# Designing a minibinder against a Clostridium botulinum protein

The target is the CXXX repeat peptide modification system protein of Clostridium botulinum, or possibly one domain of it.

Target sequence: MEVENLDNLIITESERNKLEEIIEKIASLKNIYNMVKDNSSAIEFNINIESLENEIKEEQASYNEWWDDIYIKYNLDINEKYILMFEECTLKKQKCS

Starting binder: MRERATRVAKILELFAQAVAYLLADLNRPDGDGFDSRYVRSISSPEERREIRRRFLAGIRRYFARVLRQ

Predicted starting complex, target first:
Amino acid sequence: MEVENLDNLIITESERNKLEEIIEKIASLKNIYNMVKDNSSAIEFNINIESLENEIKEEQASYNEWWDDIYIKYNLDINEKYILMFEECTLKKQKCS
Amino acid sequence: MRERATRVAKILELFAQAVAYLLADLNRPDGDGFDSRYVRSISSPEERREIRRRFLAGIRRYFARVLRQ
Repeated sequence: MEVENLDNLIITESERNKLEEIIEKIASLKNIYNMVKDNSSAIEFNINIESLENEIKEEQASYNEWWDDIYIKYNLDINEKYILMFEECTLKKQKCS
Repeated sequence: MRERATRVAKILELFAQAVAYLLADLNRPDGDGFDSRYVRSISSPEERREIRRRFLAGIRRYFARVLRQ
């Protein structure tokens, strides 16, 4: 049944925008990290793997905190996994966990 | 003087490579570029283009910071 939309919850645009910022930072850092692994000369410019790993860990913690806050605010079932539909600002249950 | 121009050129080269990694990842035919479960749960082509722009902006900001050092 494709009616997971009945379990959909609408979050605020501010909440959606915050997650977008976190995801953007993580994705940007991971692309830079993968590039740095192939280019040892990046160290000359204070672009090093350890620093990038720490920045990524910090943003991953922000990502987890965002979801924790959302589960609490919207009283979501901790046994259910949700994804965010960014354009609709809607939380959708994942059917196959 | 020449050393600074060389430094800038090298940093811009690194920036271009990071952008190439992003674009290669995002332009795959099946759309499995990033972990698709939380970035690609959005099926709208317009949202995908916006995510691409935001990722590129993130890389640009990082290298702008590096250039200022």

All structures and substitution effects here are computed predictions, not measurements.

## Y38I/F63L

Binder Y38, in helix 2, rests on target I23, while F63, in helix 3, lies against target I32 and I47. After Y38I/F63L, the binder is predicted to bind more loosely than the baseline (the best design so far, here the starting one), and the pair is dropped. No reliable pose emerges. Both replacements are hydrophobic but smaller, so either may leave a gap.

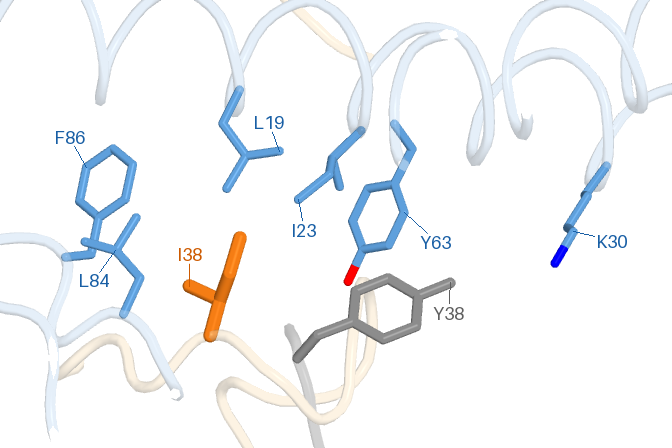
Y38I near target residues including I23 and F86, with the old side chain gray, the new one orange and target residues blue. Here and below, any dashes link polar atoms that lie close in one sampled model; some don't hold up in repeat predictions, and the text doesn't count them.

## A18L/R54Q

Binder A18, in helix 1, grazes target N31, I32 and M35, and R54, in helix 3, leans on target E24. The binder bearing A18L/R54Q is expected to engage the target less tightly than the baseline does, and is discarded. Its placement is uncertain. Leucine may crowd a narrow space, or glutamine may forfeit a useful charge beside the glutamate.

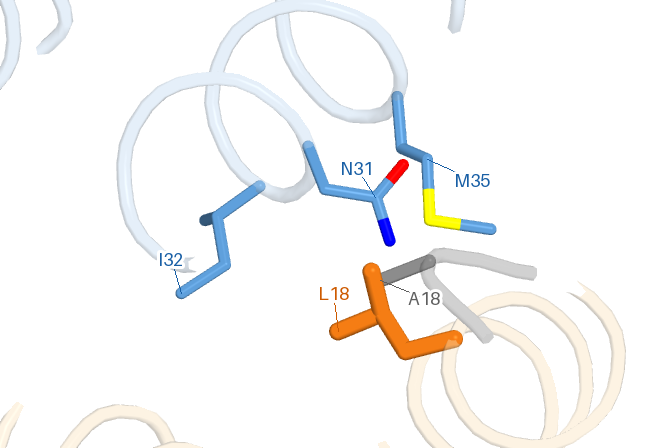
A18L with target N31, I32 and M35.

## Y38K

Lysine replaces the binder tyrosine covering target I23. Calculations indicate that Y38K strongly disfavors complex formation, so tyrosine stays. The model cannot settle on a pose, but a flexible, charged chain is probably a poor substitute for a flat ring over a hydrophobic residue.

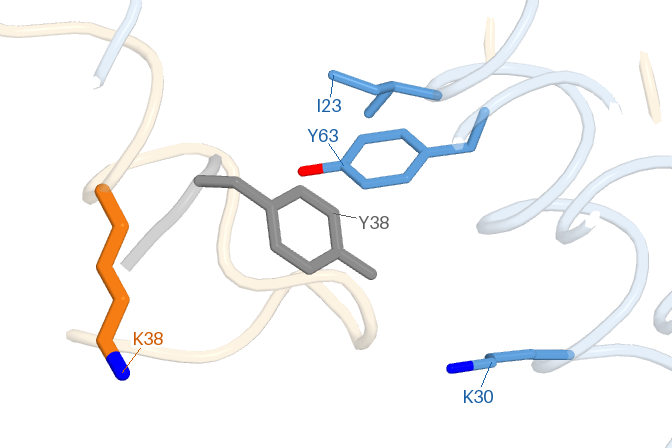
Y38K with target I23, K30 and Y63.

## Y62F

Binder Y62, in helix 3, sits among target L29, I32, I47 and L52. After Y62F, the binder is predicted to bind about as before, and the baseline stands. Phenylalanine loses touch with L29 but keeps the others, suggesting that the ring does the work and the hydroxyl is dispensable.

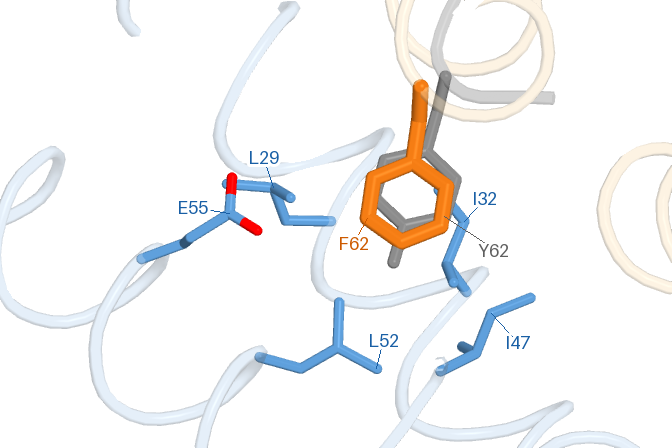
Y62F with target L29, I32, I47, L52 and E55.

## K10Y/F63E

Binder K10, in helix 1, forms a salt bridge with target E44 and lies along F45; binder F63 covers target I32 and I47. With K10Y/F63E, modelled engagement is far weaker than the baseline's, and neither is kept. There is no dependable pose. Burying a carboxylate against isoleucines is usually costly, though the lost salt bridge could also contribute.

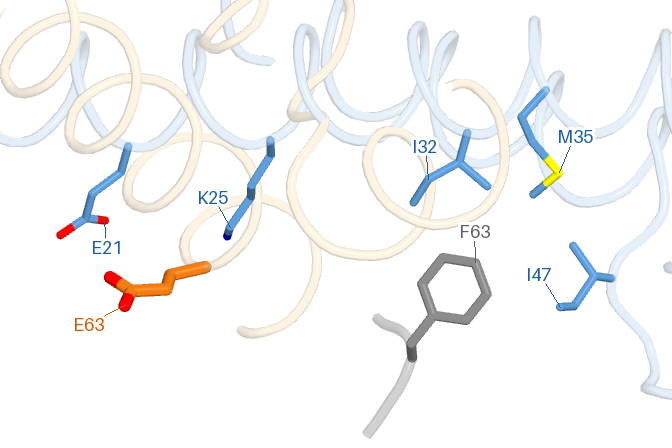
F63E laid onto the earlier pose, with target residues including I32, M35 and I47.

## R61N

Binder R61, in helix 3, has no consistent contact with the target. Calculations indicate that R61N is roughly neutral toward complex formation, and it is not adopted. Asparagine makes no lasting contact either, which probably explains the tolerance.

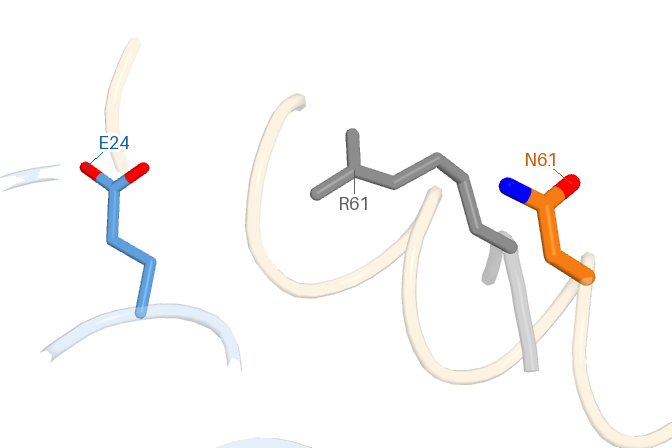
R61N with target E24.

## E47K/G58L

In binder helix 3, E47 lies near the similarly charged target E87, and G58 just brushes target S28. After E47K/G58L, predicted binding is about the same, so the baseline is unchanged.

K47 forms a salt bridge with target E20, L58 meets target E24, K25 and S28, and binder Y38 gains a hydrogen bond to E24. However, binder R54 loses its packing on E24, F55 its backbone hydrogen bond to S28, and I59 its packing on S28. The gains and losses may cancel.

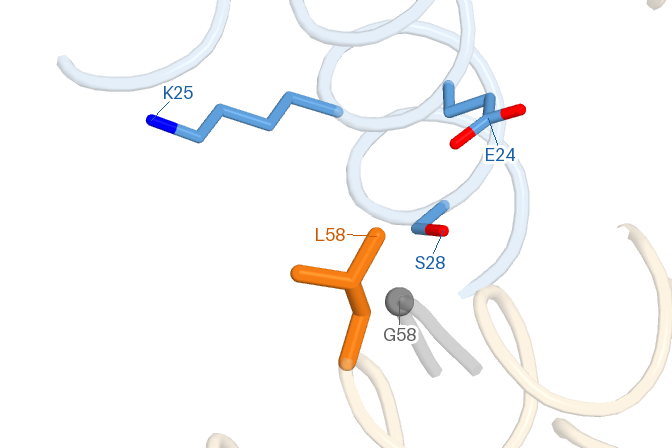
G58L with target E24, K25 and S28.

## Y62R

Arginine replaces the binder ring nestled among target L29, I32, I47 and L52. The binder bearing Y62R is expected to engage the target far less tightly than the baseline does, and is set aside. No credible pose results. Since phenylalanine is tolerated, the likely problem is exchanging a ring for a charge in a hydrophobic patch.

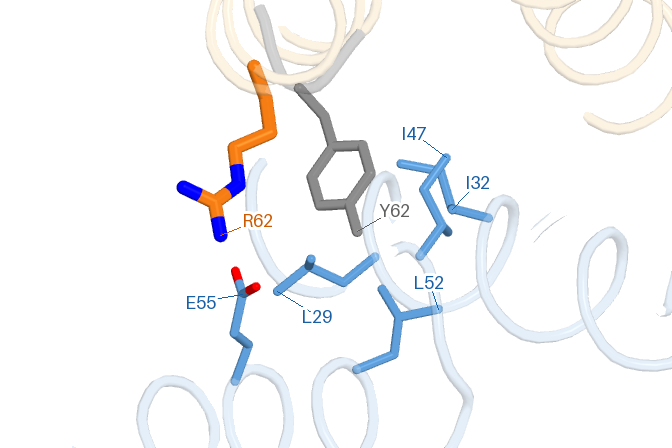
Y62R laid onto the earlier pose, with target L29, I32, I47, L52 and E55.

## A18Y

Tyrosine replaces the binder alanine that skims target N31, I32 and M35. Calculations indicate that A18Y strongly disfavors complex formation, so alanine remains. The binder's placement is unresolved. Together with the leucine design, this suggests that light contact here reflects a close approach with little spare room.

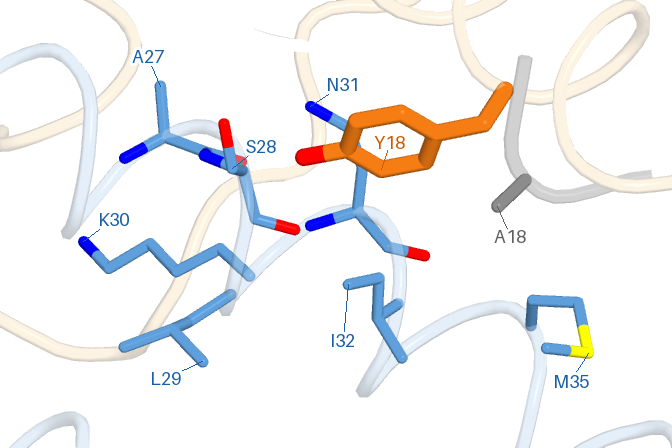
A18Y laid onto the earlier pose, with target residues including N31, I32 and M35.

## I11W

Binder I11, in helix 1, presses against target F45. After I11W, the binder is predicted to bind more loosely, and the substitution is dropped. Without a trustworthy pose the cause is unclear, but the large indole may not fit where isoleucine does.

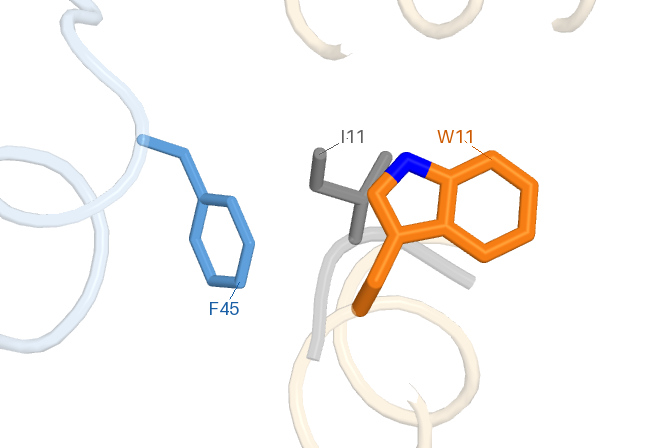
I11W with target F45.

## Y21T/E47N

Binder Y21, in helix 1, lies across target N34 and M35 and hydrogen-bonds to D38; binder E47 sits near target E87. The binder bearing Y21T/E47N is modelled as engaging far less tightly than the baseline, and is discarded. No firm pose appears. Threonine probably lacks the reach for tyrosine's contacts, although the paired substitution prevents assigning the loss to it alone.

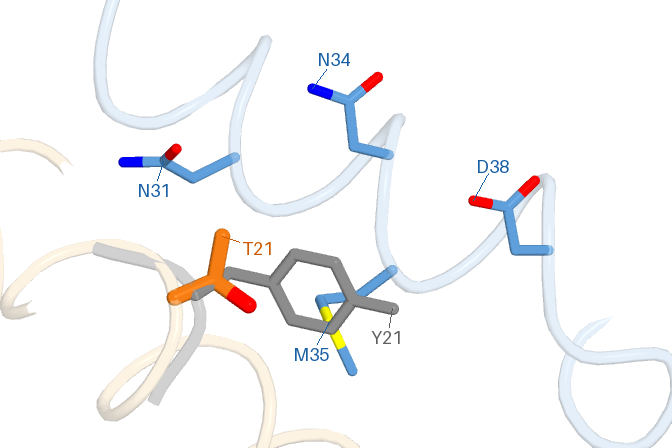
Y21T with target N31, N34, M35 and D38.

## R7L/F63E

Binder R7, in helix 1, rests on target F45, and binder F63 on target I32 and I47. Calculations indicate that R7L/F63E strongly disfavors complex formation, so neither is retained. The pose is again unreliable. Both designs containing F63E fare very poorly, which points toward the glutamate without isolating its effect.

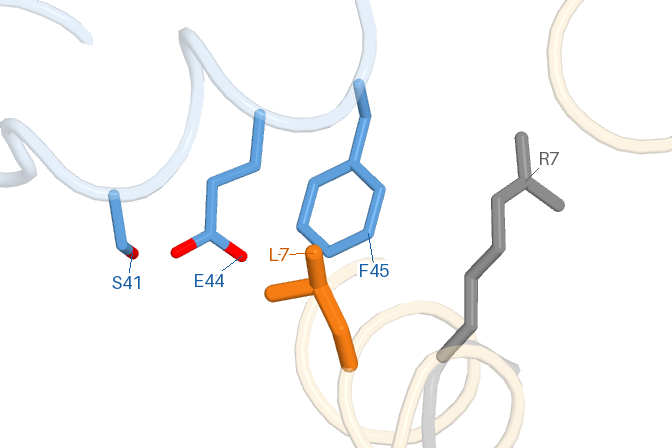
R7L laid onto the earlier pose, with target S41, E44 and F45.

## V66T

Binder V66, late in helix 3, touches target I47. After V66T, the binder is predicted to bind far more loosely, and valine stays. The model offers no convincing pose. Threonine has nearly valine's shape but swaps a methyl for a hydroxyl, so polarity beside I47 is a plausible cause.

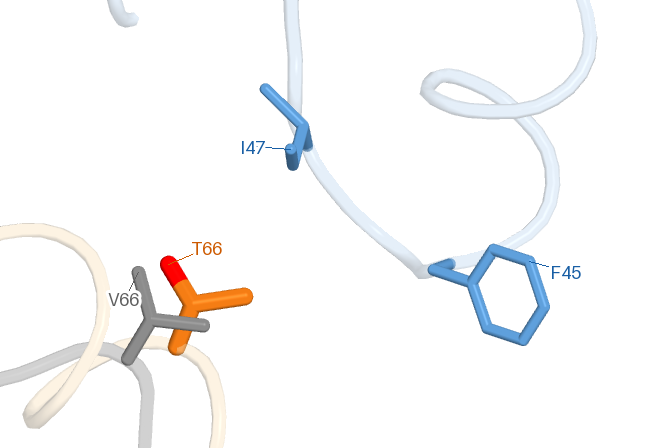
V66T with target F45 and I47.

## Y38W/I59N

Binder Y38 covers target I23, while I59, in helix 3, contacts target S28 and I32. With Y38W/I59N, expected engagement is far weaker than the baseline's, and the pair is dropped. Placement is uncertain. Asparagine brings a polar amide to I32 and tryptophan may be too bulky; either could be responsible.

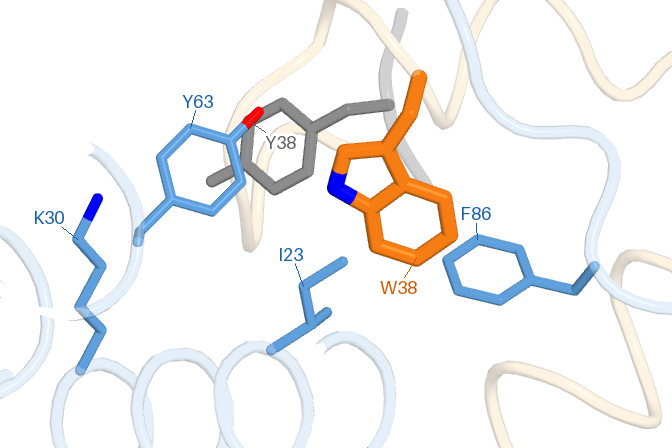
Y38W with target I23, K30, Y63 and F86.

## F55I/R61M

Binder F55, in helix 3, lies on target E24 and A27 and makes a backbone hydrogen bond with S28; binder R61 has no stable partner. Calculations indicate that F55I/R61M strongly favors complex formation, and this design becomes the baseline.

I55 preserves those contacts and also packs against S28. Binder Y38 now both touches and hydrogen-bonds to target E24, and binder S43 hydrogen-bonds to target E87. The smaller isoleucine may let its neighbors settle closer. M61 stays clear of the target, but could help indirectly, since methionine suits helices; the two effects cannot be separated.

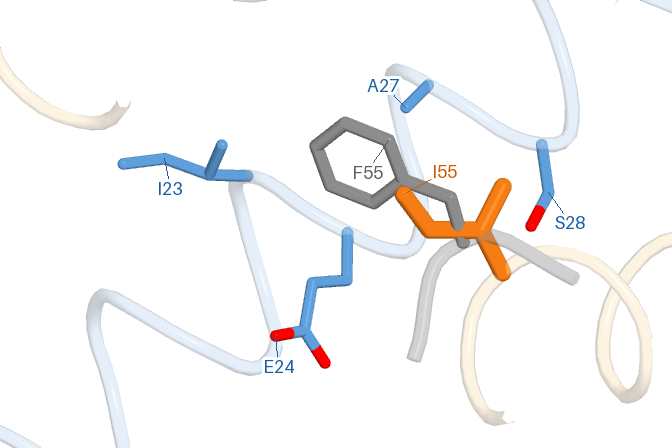
F55I with target I23, E24, A27 and S28.

## D35P

In the new baseline, binder D35, in helix 2, hydrogen-bonds to target Y63. After D35P, the binder is predicted to bind tighter, and the proline is carried forward.

P35 gives up that bond and rests on target A27. Binder helix 1 also changes partners: L14 leaves target M35 and gains I47, Q17 picks up M35, A18 gains a backbone hydrogen bond to N31, and R7 and I11 leave F45. Proline's nonpolar ring may suit A27 while stiffening the backbone, though the wider rearrangement could matter too.

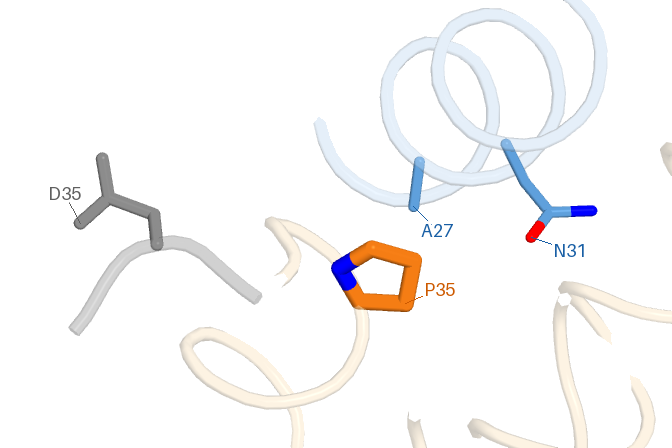
D35P with target A27 and N31, the old binder laid onto the new pose.

## F34P

Binder F34, in helix 2, spans target I23, I26, A27 and K30. The binder bearing F34P is expected to engage the target less tightly than the baseline does, so phenylalanine stays.

P34 makes no lasting contact, and the pose shifts. Binder I11 and L14 gain target F45, and binder R37 gains target W67. Meanwhile L14 loses target I47, P35 loses A27, and Y38 loses its hydrogen bond to E24. Removing the ring probably removes an anchor, and consecutive prolines may distort the helix.

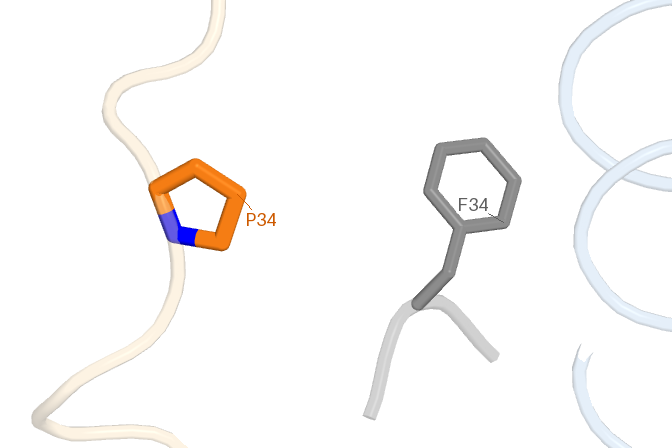
F34P, with the old binder laid onto the new pose and no target residue close enough to draw.

## The final design

The best design carries D35P/F55I/R61M. Its modelled interface is confident, and its predicted binding is far better than the starting binder's.

Final binder: MRERATRVAKILELFAQAVAYLLADLNRPDGDGFPSRYVRSISSPEERREIRRRILAGIRMYFARVLRQ

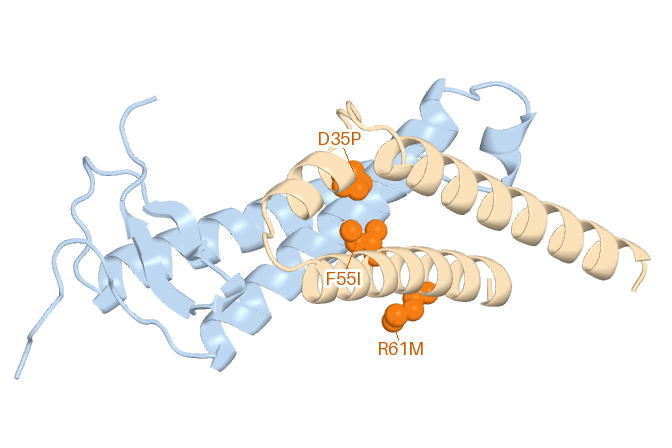
The final complex, with the target pale blue, the binder pale orange and side chains that differ from the start as orange spheres.

## What this target wants

The predictions favor hydrophobic cover for target L29, I32, I47 and L52, supplied by binder L14, I59, Y62 and F63. Position 62 accepts tyrosine or phenylalanine, and nearby 66 prefers valine to threonine. Around target I23 and A27, they favor rings at binder 34 and 38, proline at 35, and isoleucine at 55, tested only alongside M61.

Along binder helix 1, the models favor a small residue at 18, facing target N31, and retain Y21, reaching target M35 and D38. Polar contacts complete the modelled interface: binder R54 with target E20 and E24, Y38 with E24, S43 and S44 with E87, and R65 with E55.

The predictions argue against charge or polarity on the hydrophobic patches, extra bulk at binder 11 or 18, and losing the ring at 34 or 38.